# Substitutions in an antibody Fv against cytochrome C oxidase subunit I

The target was cytochrome C oxidase subunit I from *Streptomyces*, possibly a single domain.

Target sequence: MSAEHDVETGIRQMEGYLLWNSKVAEARAQAEAITRQLDWLTTAQREEVERAFVTERLAFHKAALERVAVRAEELRGEYQQRYTRLKARCIGWCAIGFGVTAGLFAYVANN

Starting Fv, with heavy (HC) and light (LC) chains each numbered sequentially: VH: EVQLVQSGAEVKKPGASVKVSCKASGYTSDLDTMHWVRQAPGQGLEWIGGILLDLDLPFYRRKFQGRVTMTADTSTSTVYMELSSLRSEDTAVYYCARNDPFYGRSFDYWGQGTLVTVSS VL: DVQVTQSPSSLSASVGDRVTITCRSSQSVTKSYGYNTLSWYLHKPGKAPQLLIYEASRRFSGVPDRFSGSGSGTDFTLTISSLQPEDFATYYCQQFYKGIITFGQGTKVEIK

This is the structural model for those sequences.
Amino acid sequence: MSAEHDVETGIRQMEGYLLWNSKVAEARAQAEAITRQLDWLTTAQREEVERAFVTERLAFHKAALERVAVRAEELRGEYQQRYTRLKARCIGWCAIGFGVTAGLFAYVANN
Amino acid sequence: EVQLVQSGAEVKKPGASVKVSCKASGYTSDLDTMHWVRQAPGQGLEWIGGILLDLDLPFYRRKFQGRVTMTADTSTSTVYMELSSLRSEDTAVYYCARNDPFYGRSFDYWGQGTLVTVSS
Amino acid sequence: DVQVTQSPSSLSASVGDRVTITCRSSQSVTKSYGYNTLSWYLHKPGKAPQLLIYEASRRFSGVPDRFSGSGSGTDFTLTISSLQPEDFATYYCQQFYKGIITFGQGTKVEIK
Repeated sequence: MSAEHDVETGIRQMEGYLLWNSKVAEARAQAEAITRQLDWLTTAQREEVERAFVTERLAFHKAALERVAVRAEELRGEYQQRYTRLKARCIGWCAIGFGVTAGLFAYVANN
Repeated sequence: EVQLVQSGAEVKKPGASVKVSCKASGYTSDLDTMHWVRQAPGQGLEWIGGILLDLDLPFYRRKFQGRVTMTADTSTSTVYMELSSLRSEDTAVYYCARNDPFYGRSFDYWGQGTLVTVSS
Repeated sequence: DVQVTQSPSSLSASVGDRVTITCRSSQSVTKSYGYNTLSWYLHKPGKAPQLLIYEASRRFSGVPDRFSGSGSGTDFTLTISSLQPEDFATYYCQQFYKGIITFGQGTKVEIK
């Protein structure tokens, strides 16, 4: 694998990690905002509620990412089929064009 | 109790590769990330990169991009780090460390460390 | 990359002393949603690092009350209110900024 491919892959992987970290930060902020309104909780209870919220929120984001990945693979398959069909039709039109041209030359040369 | 157990010490020649394993036991979550941190003799801690386990999404510090590969085997709860094109300055103790998202981006459990020595 | 500088690099202290270690970042780490992304670790030779403080000021489970963290923005402080024999170790701060994790160079706390 070339060094250019490795760098490009590394940038994409880091971008994925950055997105994940933004969801973690969001979930933690949302949890804190919710528990701030619950001032009757002890520190231990507040932490339990925050952990539960963060866990469920991140599980949701992870599941959503998995569904997007599955759908992206399905679309890639459809796109590859369309490209293969288009390529076959293009080759077919080229073959017809060469055949007609060759036939016309043969006809003209003999008549 | 979570424990992270790493593979044994390695001695390698310059230009070779090393693959260190880190097996997690006890409670773990598929939301965790596993990271690798090294310490060269007489030096501080240096972060190498990590992997988001269940999504199999590695991410590396730019310094190591192209030389490091991190993978996970969720069936055995084991993470691997392979470092290629070894140099003498890669001699270090390599630690795996877990991040539980509840603790932000800190590392709550660490492996015992694996000494990798690169010498001619 | 973000630079993280600890001060002092080493110090000598006696049991019972109050110890203060500072960590300065070249970039603010109190960025997203108003919480801090700086952590403190204790590291003894031959052992794995141990988490003391996460998010600048929150003690990790099982960490004694004598350890406290404070600070925001670029300046952070770890304080040991009454140093105990088991506290002689090297201390590291760790920050997270834009996906990059960086450790300070370490502060060695030695017996006077």

All structures and substitution effects were inferred from computational predictions rather than measured.

## HC Y to L at position 103 and R to P at position 105

In CDR-H3, HC Y103 hydrogen-bonded to target R51, and HC R105 to the side chain and backbone of target N21. When both were substituted, predicted binding tightened, and this mutant became the reference.

HC L103 only grazed target R28, HC P105 only grazed target N21, and HC L57 lost target G16. These contacts did not explain the gain. Proline may have stiffened the loop, but neither substitution was tested alone.

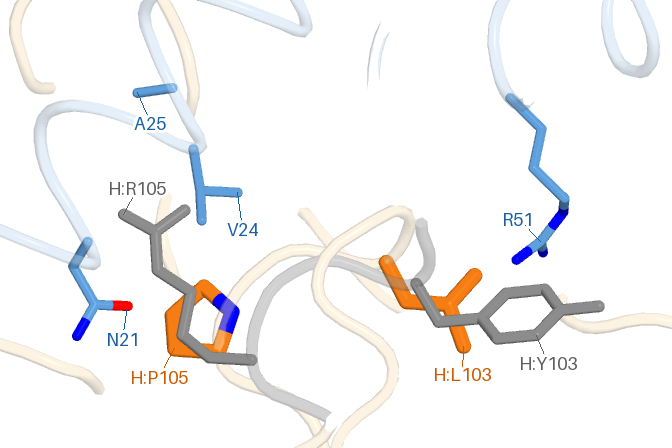
HC Y to L at position 103 and R to P at position 105 (old side chains gray, new orange), with target N21, V24, A25 and R51 (blue). These views use one predicted model apiece and draw its polar contacts as dashes; some don't hold up in repeat predictions, and the text doesn't count them.

## HC D to W at position 100

HC D100, in CDR-H3, formed a salt bridge with target R51. The tryptophan mutant's modelled affinity appeared far lower than that of the reference, so aspartate stayed.

The indole lay against target R51 without offsetting its charge, and HC L57 lost target Q13. The missing charge pair, the added bulk or both were probably responsible.

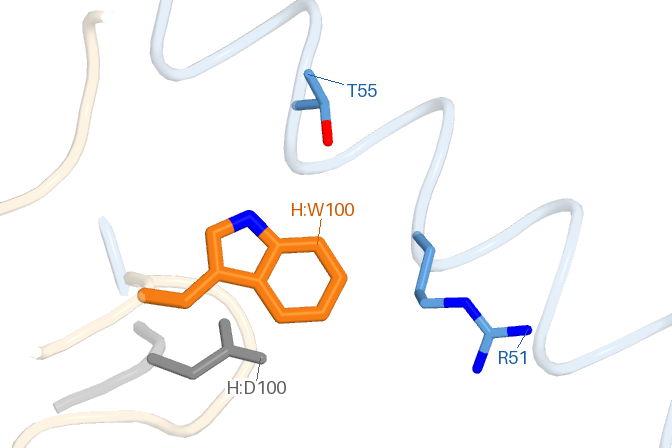
HC D to W at position 100, with target R51 and T55.

## HC F to R at position 102

HC F102, in CDR-H3, rested against target E50 and R51 and made a backbone hydrogen bond to target R28. Assessed for binding, the arginine mutant was predicted to hold far less strongly than the reference and was dropped.

Its placement was too uncertain for contacts to be read. Plausibly, a positive side chain was poorly suited to a site beside two target arginines.

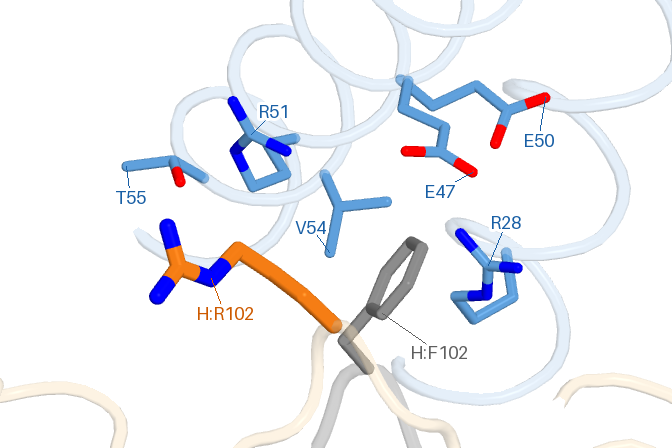
HC F to R at position 102, with target R28, E50 and R51.

## HC T to Y at position 33

HC T33, in CDR-H1, made marginal contact with target W20. With tyrosine introduced, predicted binding became far looser, and threonine was kept.

No reliable bound arrangement emerged, so crowding of the large ring near target W20 remained only a conjecture.

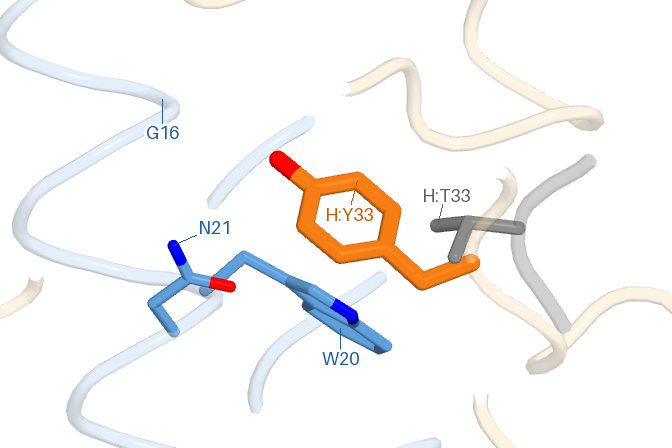
HC T to Y at position 33, with target G16, W20 and N21.

## HC F to Y at position 59 and LC Y to K at position 35

HC F59, in CDR-H2, lay against target M14 and Y17. LC Y35, in CDR-L1, contacted target A25, R28, A29 and E32, hydrogen-bonding to E32 and the helix backbone. The double mutant's computed affinity seemed lower than the reference's, and neither substitution was retained.

HC Y59 kept target Y17 but lost M14, while LC K35 made only a salt bridge with target E32. HC H35 and L57 also lost target Y17 and Q13, respectively. The added hydroxyl may have suited the methionine surface poorly, although the two effects were not separated.

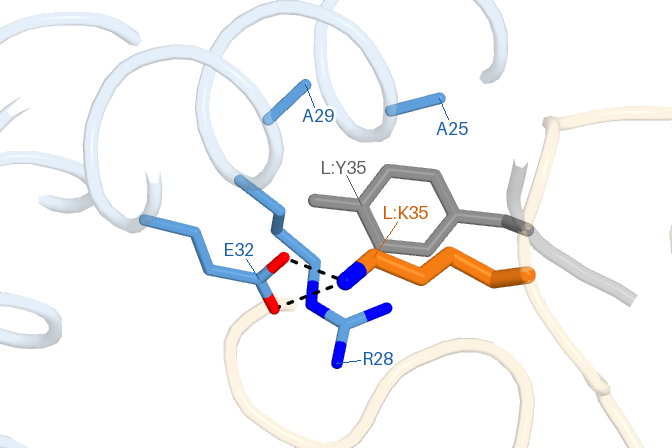
LC Y to K at position 35, with target A25, R28, A29 and E32.

## HC L to M at position 31

HC L31, in CDR-H1, sat against target W20, T55 and L58. On assessment, the methionine mutant was expected to bind about as strongly as the reference, which was retained.

HC M31 kept target W20 and L58 and exchanged T55 for A59 and K62. The patch apparently accepted either hydrophobic side chain.

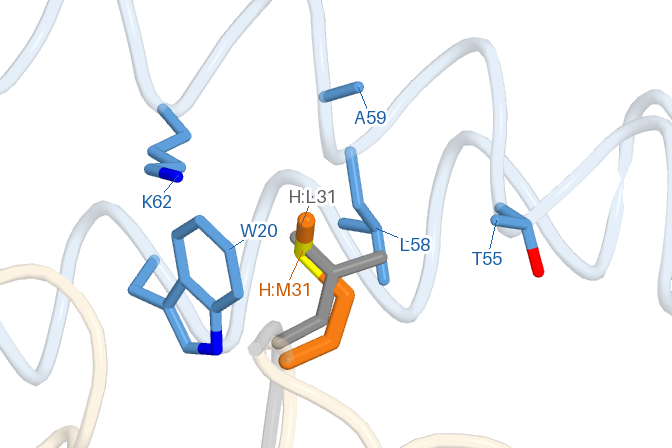
HC L to M at position 31, with target W20, T55, L58, A59 and K62.

## HC D to F at position 54

HC D54, in CDR-H2, lay against target K62 and formed a salt bridge with it. Introducing phenylalanine gave tighter predicted binding, and this mutant became the reference.

The ring contacted target W20, K62 and L65. Elsewhere, HC L57 regained target G16 and HC F102 reached target V54, while several other contacts lapsed. Covering a nonpolar patch, including the lysine's aliphatic stem, was probably worth more than a charge pair competing with water.

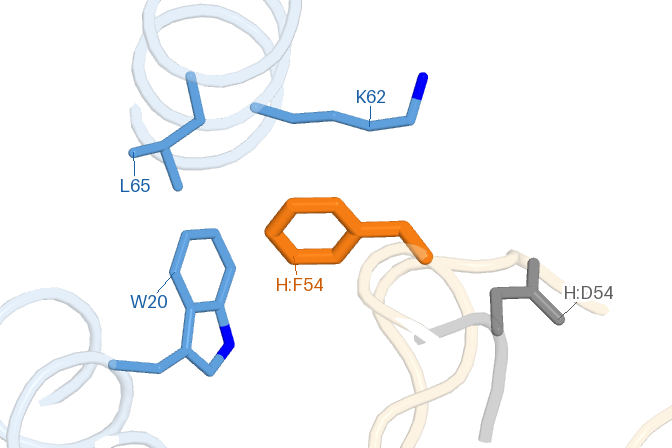
HC D to F at position 54, with target W20, K62 and L65.

## LC Y to R at position 35 and K to G at position 98

In this reference, LC Y35 contacted target A25 and R28, and LC K98, in CDR-L3, skimmed target M14 and L18. The mutant's modelled affinity appeared about the same, and the reference stood.

LC R35 formed a salt bridge with target E32 but lay against the positive R28, so attraction and repulsion may have cancelled. LC G98 only brushed target L18.

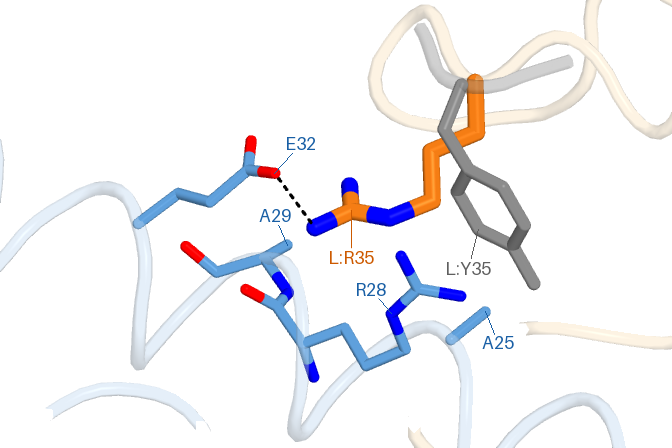
LC Y to R at position 35, with target A25, R28, A29 and E32.

## HC L to Y at position 103 and LC K to D at position 31

HC L103 scarcely reached target R28, and LC K31, in CDR-L1, had no consistent target contact. When binding was evaluated, the double mutant was predicted to bind more strongly than the reference and replaced it.

The restored HC Y103 again hydrogen-bonded to target R51. LC D31 only grazed target A25, but LC Y35 gained contact with target A29 and hydrogen bonds to the backbone of R28 and A29. Either the recovered bond or a better-seated CDR-L1 could have contributed.

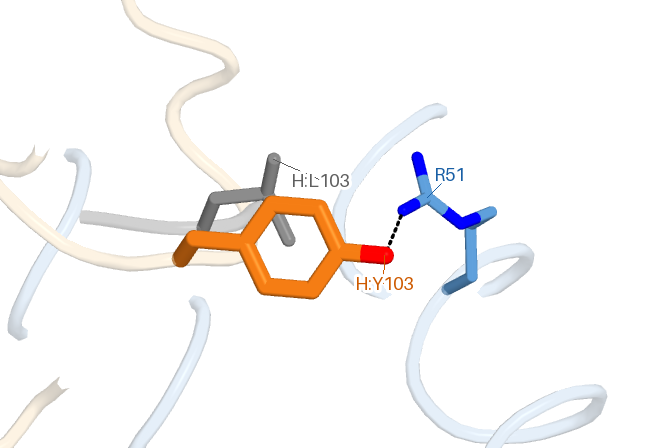
HC L to Y at position 103, with target R51.

## HC F to K at position 54

HC F54 covered target W20, K62 and L65. When lysine was introduced, computed binding loosened, so phenylalanine stayed.

HC K54 touched only target K62, and HC D30 lost its salt bridge to that residue, although some contacts returned elsewhere. Both charges had now fared worse than phenylalanine, suggesting that nonpolar coverage mattered most here.

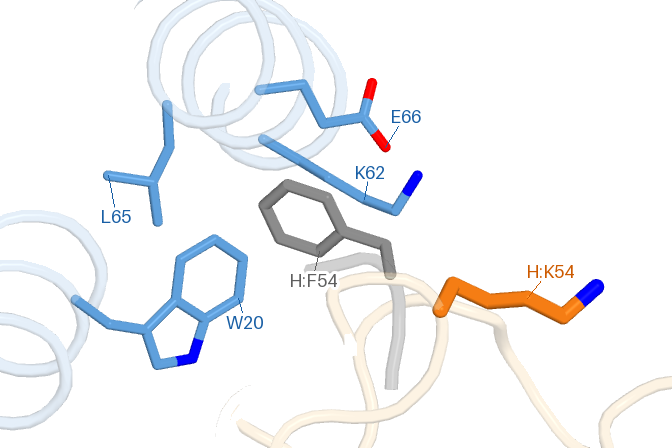
HC F to K at position 54, with target W20, K62, L65 and E66.

## HC L to I at position 57 and LC I to R at position 101

HC L57, in CDR-H2, lay against target Q13 and G16, while LC I101, in CDR-L3, just reached target Y17. The mutant's predicted affinity seemed lower than the reference's, and both substitutions were discarded.

HC I57 lost target G16, whereas LC R101 hydrogen-bonded to target Y17 and CDR-H2 gained contacts with target Q13 and E66. Isoleucine's branching or partial burial of the arginine's charge may have outweighed these additions.

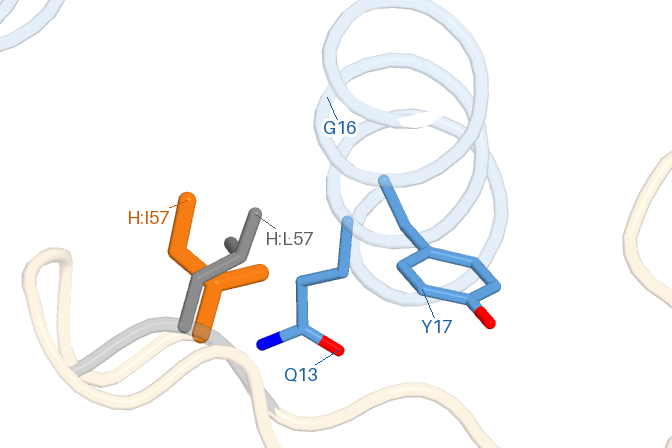
HC L to I at position 57, with target Q13, G16 and Y17.

## LC Y to R at position 35 and K to G at position 98, with HC Y103 and LC D31

LC Y35 now spanned target A25, R28, A29 and E32, with hydrogen bonds to the last three, and LC K98 brushed target L18. Assessed in this background, the mutant was again expected to bind about as strongly as the reference and was not adopted.

LC R35 hydrogen-bonded to the backbone of target A25, contacted R28 and A29, and paired with E32, perhaps compensating for the lost tyrosine despite the like charge of R28. LC G98 remained marginal.

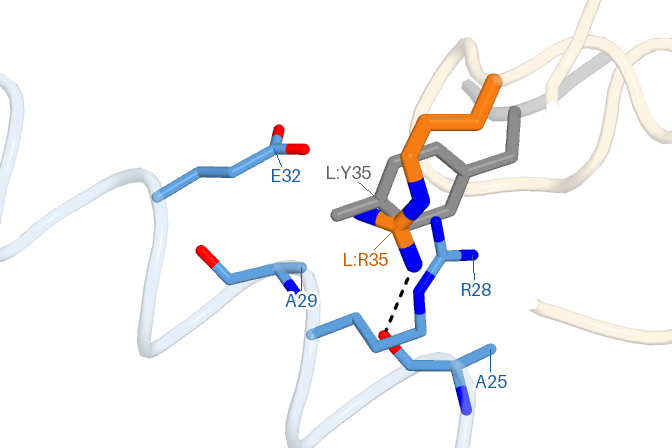
LC Y to R at position 35, with target A25, R28, A29 and E32.

## LC D to S at position 31 and G to A at position 99

LC D31 grazed target A25, and LC G99, in CDR-L3, lightly touched target M14, Y17 and L18. With both substitutions introduced, predicted binding held about steady, and the reference was unchanged.

LC S31 had no persistent contact, LC A99 settled against the residues glycine had skimmed, and HC H35 regained target Y17. The methyl group may have added little, or its benefit may have been offset by losing aspartate.

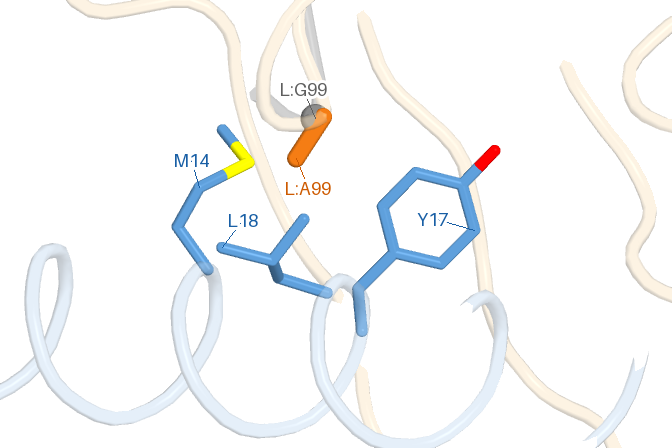
LC G to A at position 99, with target M14, Y17 and L18.

## LC K to G at position 98

LC K98, in faint contact with target L18, was next substituted alone. The mutant's computed affinity appeared about equal to the reference's, and lysine was kept.

LC G98 merely skimmed target M14 and L18, suggesting that this position contributed little.

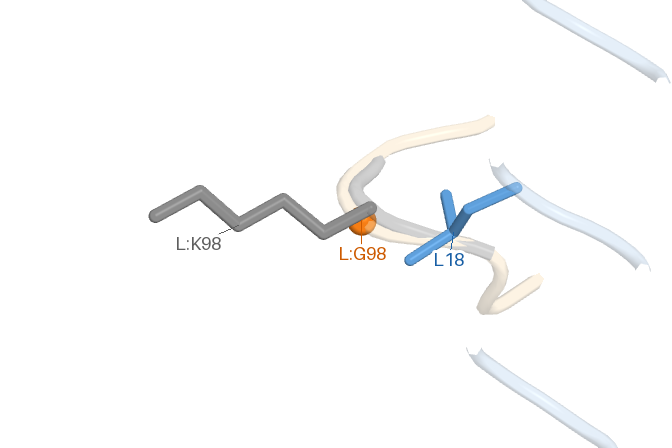
LC K to G at position 98, with target L18.

## LC Y to S at position 35

LC Y35 lay along target A25, R28, A29 and E32, with its hydrogen bonds intact. On evaluation, the serine mutant was predicted to bind about as strongly as the reference, which stayed in place.

LC S35 made no lasting target contact, but LC R58 moved away from target R28 and formed a salt bridge with target E50. Either this shift compensated, or tyrosine mattered less than its contacts implied.

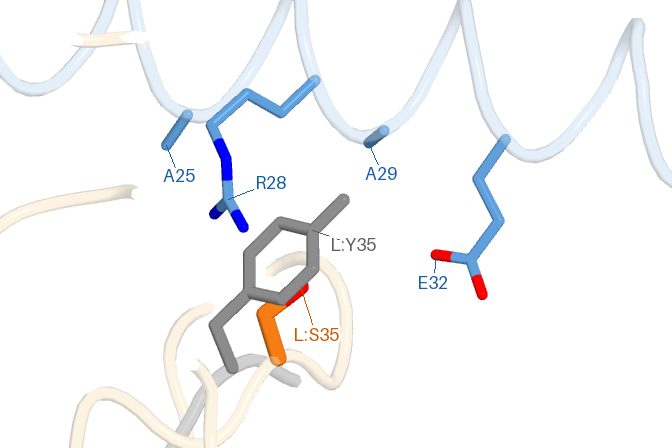
LC Y to S at position 35, with target A25, R28, A29 and E32.

## The resulting design and the target's preferences

The best design carried HC D to F at position 54, HC R to P at position 105 and LC K to D at position 31, with HC Y103 restored. Its predicted binding was far stronger than that of the starting Fv, and its interface was modelled with moderate confidence.

Its sequence was: VH: EVQLVQSGAEVKKPGASVKVSCKASGYTSDLDTMHWVRQAPGQGLEWIGGILLFLDLPFYRRKFQGRVTMTADTSTSTVYMELSSLRSEDTAVYYCARNDPFYGPSFDYWGQGTLVTVSS VL: DVQVTQSPSSLSASVGDRVTITCRSSQSVTDSYGYNTLSWYLHKPGKAPQLLIYEASRRFSGVPDRFSGSGSGTDFTLTISSLQPEDFATYYCQQFYKGIITFGQGTKVEIK

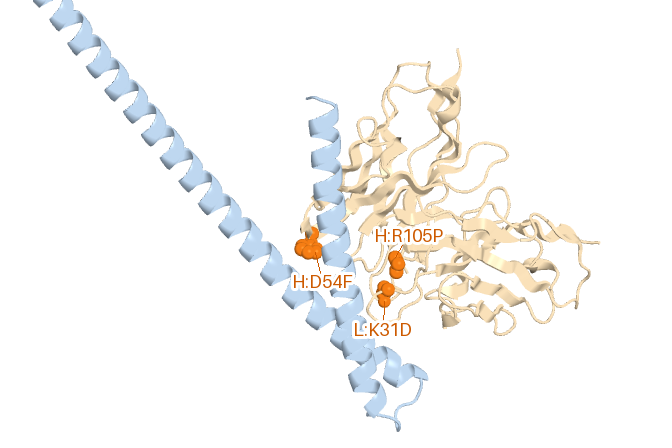
The whole final complex, with the target pale blue, the binder pale orange and side chains differing from the start as orange spheres.

The predictions favored an interface carried mainly by the heavy chain: an aromatic ring at HC 54 against target W20, K62 and L65, aspartate at HC 100 facing target R51, and phenylalanine at HC 102 against target E50 and R51. Leucine or methionine served at HC 31. HC Y103, P105, L57 and F59, and LC D31 and I101, were supported only by paired substitutions.

The predictions disfavored either charge at HC 54, arginine at HC 102, and bulky aromatics at HC 33 or 100. They tolerated small residues at LC 35 and 98, and favored chemistry matched to each target patch over simply adding contacts.